Student: The target is the pyrroloquinoline quinone biosynthesis peptide chaperone PqqD from Acidisoma, with this sequence: MTIASDSIPAFPRGIKCRFDAARSVWVLLTPERAMMPDESAQAVLSAIDGTRTVSGIVADLAVRFQAPSEVILADVLELLTDLADRGIVIDRRAVP

The starting minibinder is: DREVARIVDPEGRYEIIIEVDEEGDYDIIIEDRDGRVVYYLLLVPSLEEAIEIGLRKAEEVVLN

Backbone model:
């Protein structure tokens, strides 16, 4: 599955992103185990709400990190496509 | 997701957090005194069942 700038990323049922206060990191809860994404992945995953497009998320991240949105977009698309291939993220727009 | 219950161990060893999702299913999350997630179970169909499971698993966390 390929994620594009107009995709609406969401977590499928049985996947949840939650803040772990003990470690001050976002963790990804899956049916098999909890996973700790790296710092840049956490920023993206914590922004997923099932309603905003990738481009909307990228715009917020570009402001937050004071970086060009085209650079952020490329990184976000690569990450989300990898996660979609692994069944961790879906594109709500592609589910009619 | 919306938090609908939080059961706090009087001795401070754990907290059981129960949230409901958009579909009406419940997620159980148990945190230890440091805030580390030590147990979770997603998509439980009723609040009563989620509370029962959470309480049982919290006892296991304390004993282990």
């Amino acid at each position: 599955m390929t994620i594009a700038s107009d995709s609406i990323p969401a977590f499928p049922r049985g996947i949840k992103c939650r803040f772990d206060a003990a470690r001050s990191v976002w963790v990804l809860l899956t049916p098999e185990r909890a996973m700790m994404p790296d710092e840049s992945a956490q920023a993206v995953l914590s922004a997923i709400d099932g309603t905003r497009t990738v481009s909307g998320i990228v715009a917020d991240l570009a402001v937050r990190f004071q970086a060009p949105s085209e650079v952020i977009l490329a990184d976000v698309l690569e990450l989300l496509t990898d996660l979609a291939d692994r069944g961790i993220v879906i594109d709500r727009r592609a589910v009619p | 997701d919306r938090e609908v219950a939080r059961i706090v161990d009087p001795e401070g060893r754990y907290e059981i957090i129960i949230e409901v999702d958009e579909e009406g299913d419940y997620d159980i999350i148990i945190e230890d005194r440091d805030g580390r997630v030590v147990y979770y179970l997603l998509l439980v169909p009723s609040l009563e069942e989620a509370i029962e499971i959470g309480l049982r698993k919290a006892e296991e966390v304390v004993l282990n």

Tutor: All structures and binding effects here are computed predictions, not measurements.

Student: What does E3R+Y40F do to the binder?

Tutor: Computed binding goes down, so the starting design remains the template. Binder Y40, on strand 4, rests against target L29, T30 and A34 and hydrogen-bonds to the backbone of T30, R33 and A34. The mutant has no reliable bound pose. Losing the tyrosine hydroxyl is a plausible cause, since binder E3 makes no steady contact, but the two mutations are not separated.

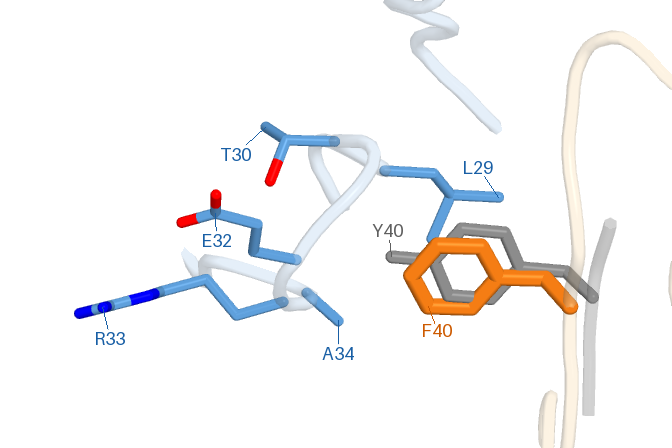
Y40F, with the old side chain in gray, the new one in orange, and target L29, T30, E32, R33 and A34 in blue. Each close-up shows one of several predicted models, with close polar atoms joined by dashes; the discussion ignores those that don't recur across predictions.

Student: What about L43F, on strand 4?

Tutor: It underperforms in silico. Binder L43 lies against target R13 and G14, and with phenylalanine the complex cannot be placed with confidence. A rigid ring may fit poorly against this target loop.

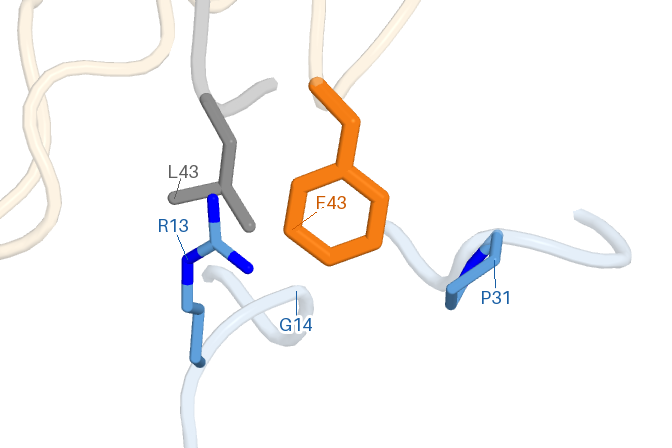
L43F beside target R13, G14 and P31.

Student: D1E+D27E lengthens two acidic side chains. What happens?

Tutor: The modelled interface deteriorates. Binder D1, at the N-terminus, and D27, on strand 3, both form salt bridges with target K16. The mutant keeps both charges yet lacks a dependable pose, suggesting that reach matters at one or both positions.

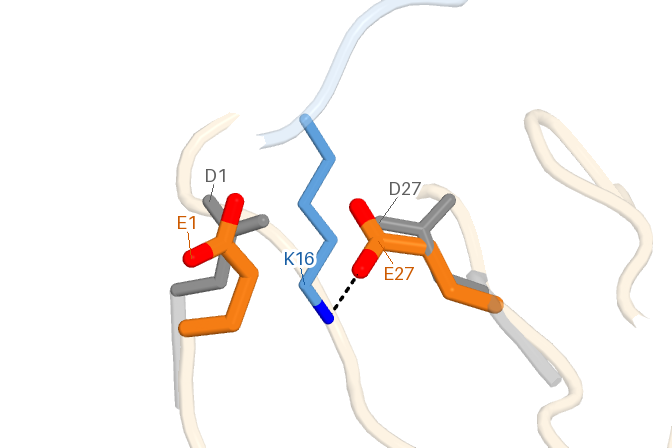
D1E+D27E around target K16.

Student: And E31Q+Y40G?

Tutor: This is expected to be a weaker binder, and its placement is uncertain. Glutamine removes the charge that pairs binder E31, on strand 3, with target R18. Glycine removes the entire Y40 side chain and is generally unfavorable in strands. Either loss could be responsible.

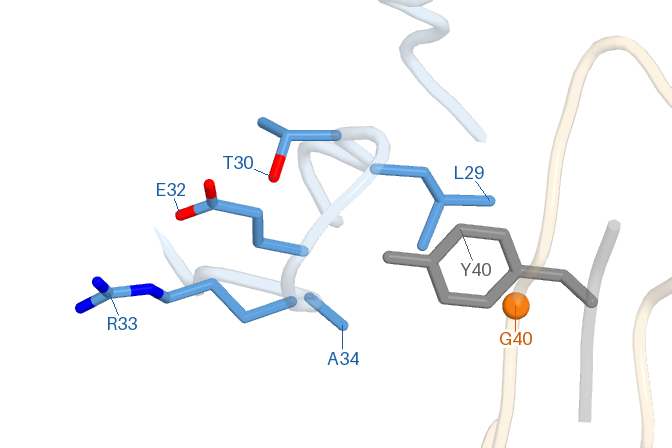
Y40G near target L29, T30, R33 and A34.

Student: How does I17Y, on strand 2, fare?

Tutor: Computed binding is about the same, and the template keeps I17. The isoleucine only grazes target R18, whereas tyrosine settles against it, but the added contact brings no evident benefit.

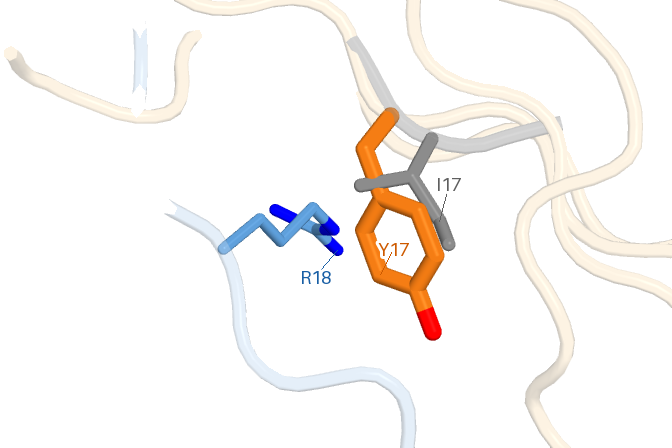
I17Y next to target R18.

Student: What comes of I29T+R36N?

Tutor: Computed binding drops. Binder I29, on strand 3, leans on target K16 and R18, while loop residue R36 sits near the like-charged target R23. No trustworthy pose emerges. Perhaps losing nonpolar contact with those long basic side chains outweighs any relief of repulsion.

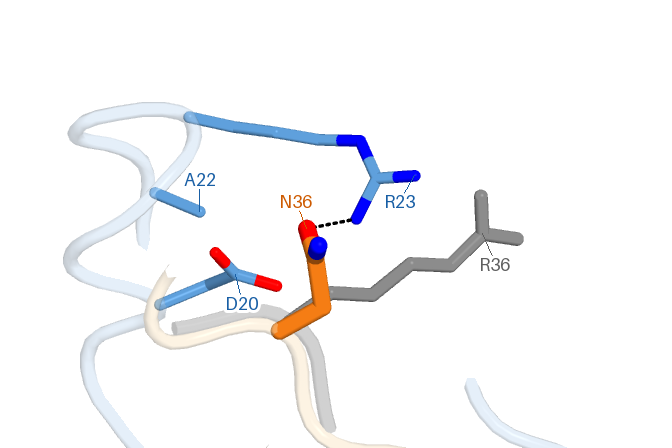
R36N near target D20, A22 and R23.

Student: And if the mutations are E22D+D25H?

Tutor: The mutant underperforms in silico, with no well-defined pose. Binder E22 is in a loop without steady target contact, but D25, on strand 3, forms a salt bridge with target R13. Histidine cannot supply that negative charge, making it the likelier cause.

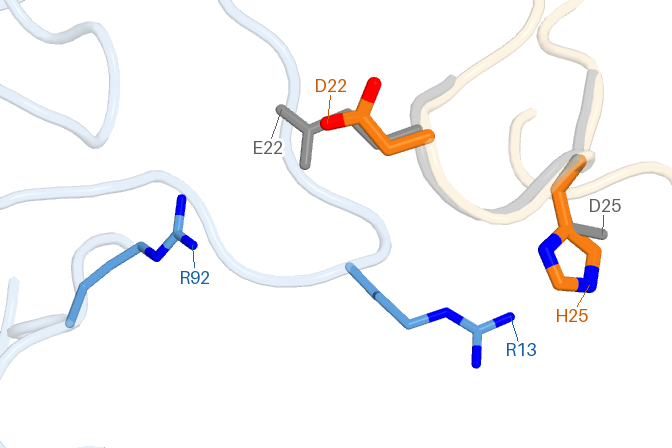
E22D+D25H with target R13 and R92.

Student: What does Y14F+V37I give?

Tutor: The modelled interface improves, and this mutant becomes the template. Binder loop residue V37 hardly reaches target D20, whereas I37 nestles against R18 and D20 and makes a backbone hydrogen bond to D20. Elsewhere, binder E22 gains a salt bridge with target R92, and binder I29 loses contact with target K16. The larger side chain may seat the loop better. Binder position 14 has no steady contact either way, though it could contribute indirectly.

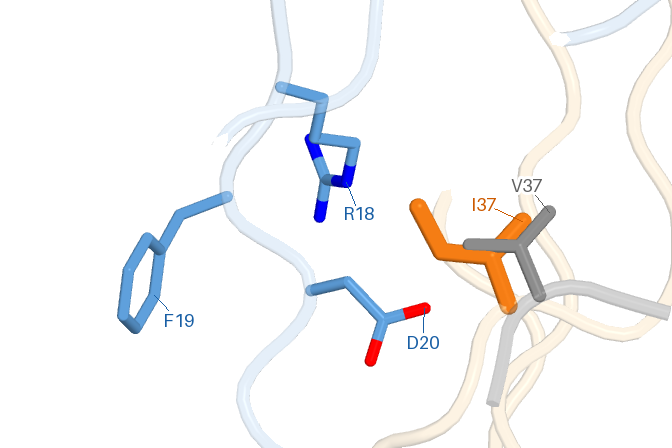
V37I alongside target R18, F19 and D20.

Student: How about Y40W+L42I, both on strand 4?

Tutor: Computed binding falls sharply. Binder W40 keeps the hydrogen bond to the target's T30 backbone but loses those to R33 and A34. Binder L42 covers target G14, I15 and K16, while I42 meets G14, L29 and T30. The salt bridge from binder D21 to target R13 also disappears. Both replacements are hydrophobic, so shape and hydrogen-bond geometry seem to matter here.

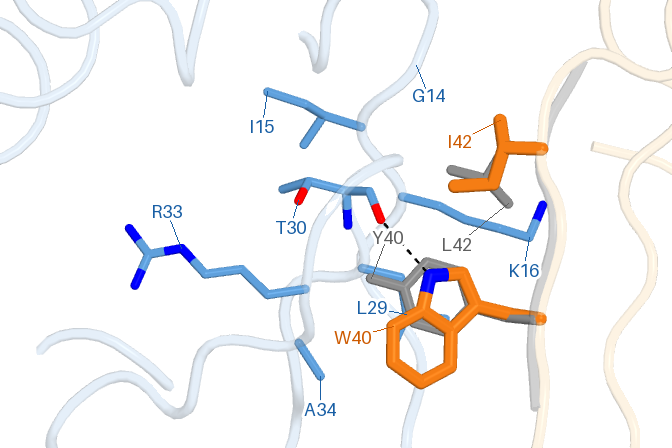
Y40W+L42I among target G14, I15, K16, L29, T30, R33 and A34.

Student: What is the result for E19A+D27Q?

Tutor: It is expected to be a much weaker binder. In the template, E19 on strand 2 pairs with target K16 and R18, and binder D27 also pairs with K16. The mutant finds no convincing pose, probably because it withdraws negative charge from this basic patch.

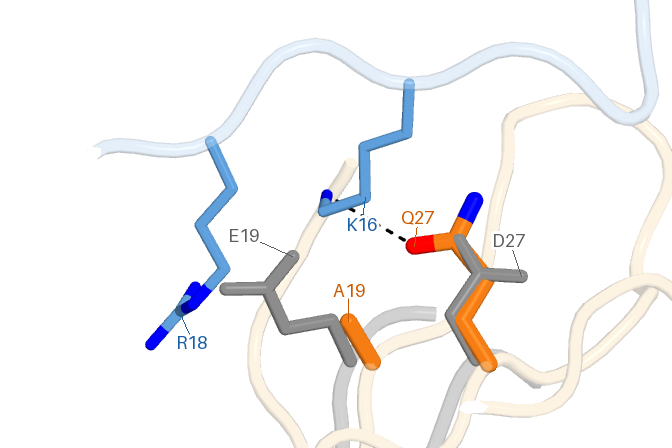
E19A+D27Q facing target K16 and R18.

Student: What happens when R36N+Y40F is the combination?

Tutor: The modelled interface deteriorates. Binder F40 still touches target L29, R33 and A34, but without a hydroxyl it loses the hydrogen bonds to the target backbone. Binder N36 removes the like charge near target R23 and only brushes that region, while binder I37 loses its hold on target D20. The missing hydrogen bonds are a reasonable explanation, though N36 may share the blame.

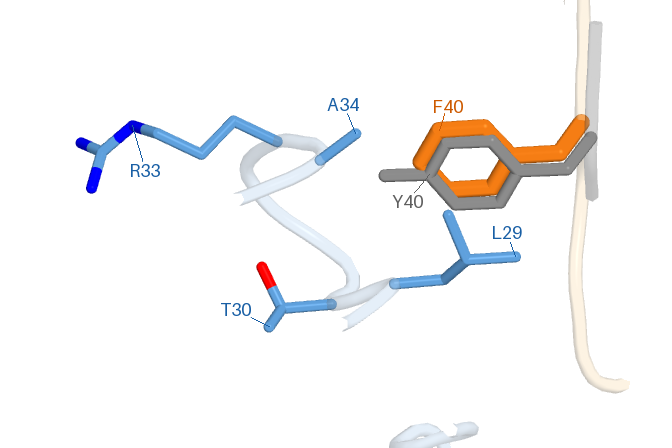
Y40F against target L29, T30, R33 and A34.

Student: And L42F alone?

Tutor: Computed binding goes up, so F42 joins the template. It retains leucine's contacts with target G14, I15 and K16 and also reaches L29. The broader ring appears to span the nonpolar surface between these target segments, and here the gain belongs to a single mutation.

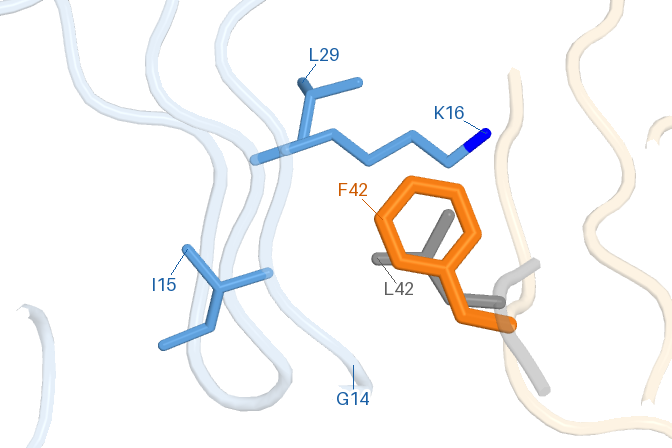
L42F with target G14, I15, K16 and L29.

Student: How does D21G+I37M compare?

Tutor: It underperforms badly in silico, leaving the binding mode unresolved. Binder D21, on strand 2, gives up the carboxylate that pairs with target R13. Methionine also puts a flexible chain in place of the branched isoleucine at target R18 and D20. Both could hurt.

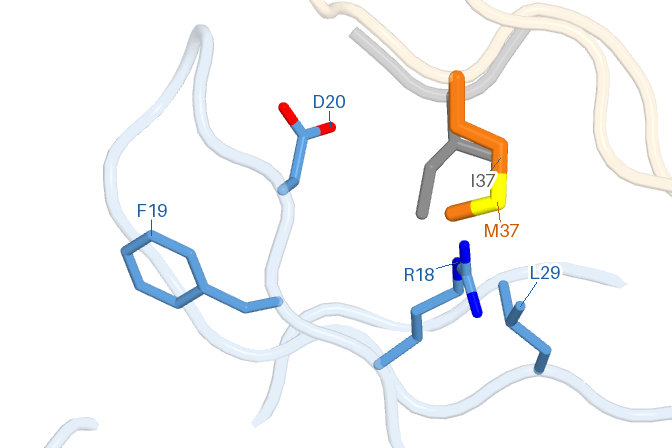
I37M near target R18, F19, D20 and L29.

Student: What about I30V+R36G?

Tutor: This mutant outperforms the template in silico and replaces it. Binder R36 presses against target A22 and R23, bringing two positive charges together. G36 only skims the area, and binder D34 now contacts target A22. Glycine may ease repulsion and let the loop settle. R36N also removes the charge, but its partner mutations may mask any benefit. Binder position 30, on strand 3, has no steady contact before or after, and its share is unknown.

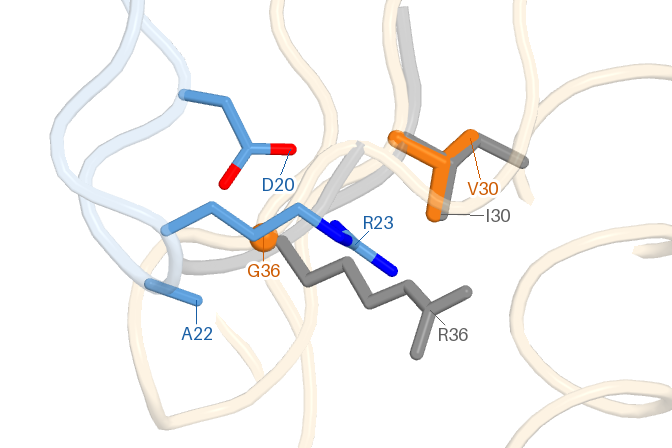
I30V+R36G, shown with target D20, A22 and R23.

Student: What does E23I+F42W do?

Tutor: The modelled interface deteriorates severely. Binder loop position 23 touches target R13 either way. W42, however, leaves target I15, K16 and L29 to sit against R13, G14 and P31. Despite some new contacts elsewhere, binder E31 loses its salt bridge to target R18, and binder Y40 its hydrogen bonds to target T30 and R33. Tryptophan may be too bulky, although losing the acid could also count.

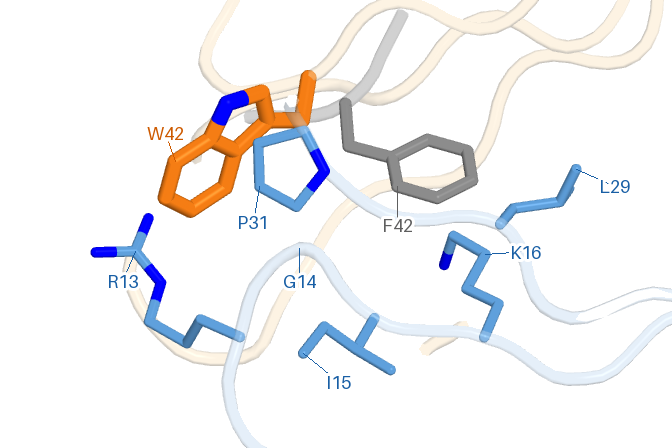
F42W amid target R13, G14, I15, K16, L29 and P31.

Student: And D21R+D25Y?

Tutor: Computed binding goes down steeply, and no credible pose remains. Both binder aspartates form salt bridges with target R13. Replacing them removes that pairing, and the new arginine probably adds repulsion.

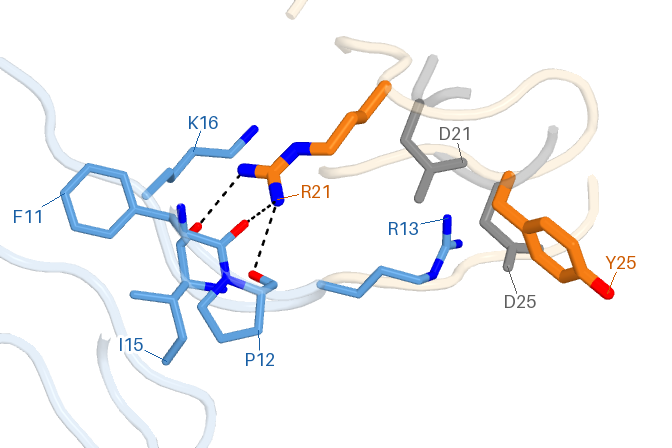
D21R+D25Y near target F11, P12, R13, I15 and K16.

Student: How does L43V turn out?

Tutor: It is expected to be a far weaker binder. Valine keeps contact with target R13 but not G14, and binder Y40 loses its hydrogen bonds to target T30 and R33. New contacts from binder E22 to target R92 and binder D25 to target R13 do not compensate. The shorter side chain seems to disturb how strand 4 sits. Since phenylalanine also underperforms here, leucine's particular shape may be what fits.

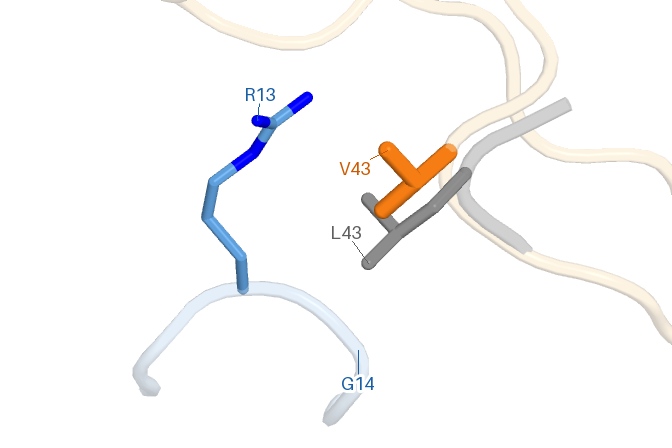
L43V beside target R13 and G14.

Student: What is predicted for D21Q+I37E?

Tutor: It underperforms by a wide margin in silico, with no secure pose. Glutamine cannot replace the salt bridge from binder D21 to target R13, and E37 would bring an acid near target D20, where isoleucine offers nonpolar contact. Either could explain the decline.

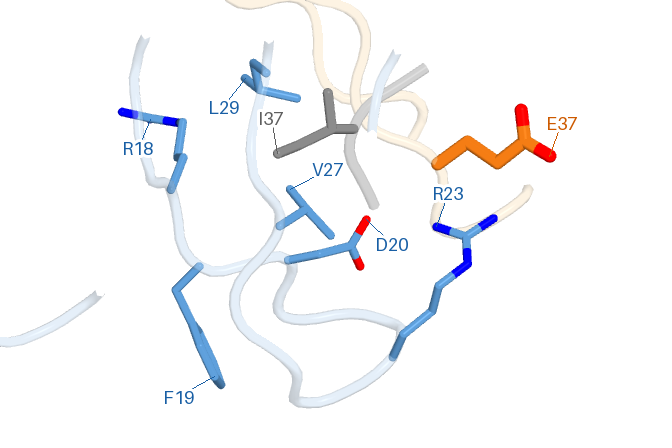
I37E laid onto the template's pose, with target R18, F19, D20, R23, V27 and L29.

Student: Which design is best overall?

Tutor: The one carrying Y14F+I30V+R36G+V37I+L42F. Its computed binding is far above the starting design's, and its interface is predicted with confidence. Binder D34 and G35 also make backbone-to-backbone hydrogen bonds with target A22 and A21, respectively.

Its sequence is: DREVARIVDPEGRFEIIIEVDEEGDYDIIVEDRDGGIVYYLFLVPSLEEAIEIGLRKAEEVVLN

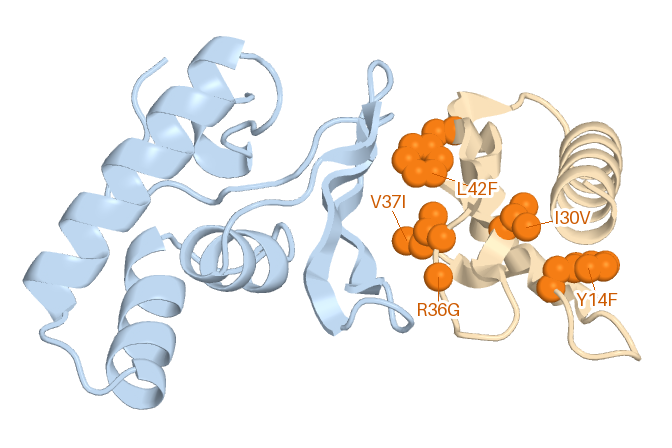
The final complex, with the target in pale blue, the binder in pale orange, and side chains that differ from the start as orange spheres.

Student: So what does this target want from a binder?

Tutor: The predictions favor an acidic face opposite its basic residues: binder D21 and D25 for target R13, binder D1, E19 and D27 for target K16, and binder E19 and E31 for target R18. On binder strand 4, they favor tyrosine at 40 to hydrogen-bond to the target backbone, phenylalanine at 42 to reach from target G14 to L29, and leucine at 43 against target R13 and G14. In the preceding binder loop, they favor glycine at 36 and isoleucine at 37.

They disfavor neutralizing, reversing or lengthening the acids, removing the hydroxyl at 40, placing tryptophan at 40 or 42, and swapping L43 for valine or phenylalanine. The preferences for F42 and L43 rest on single mutations, while the others are inferred from paired mutations and modelled contacts.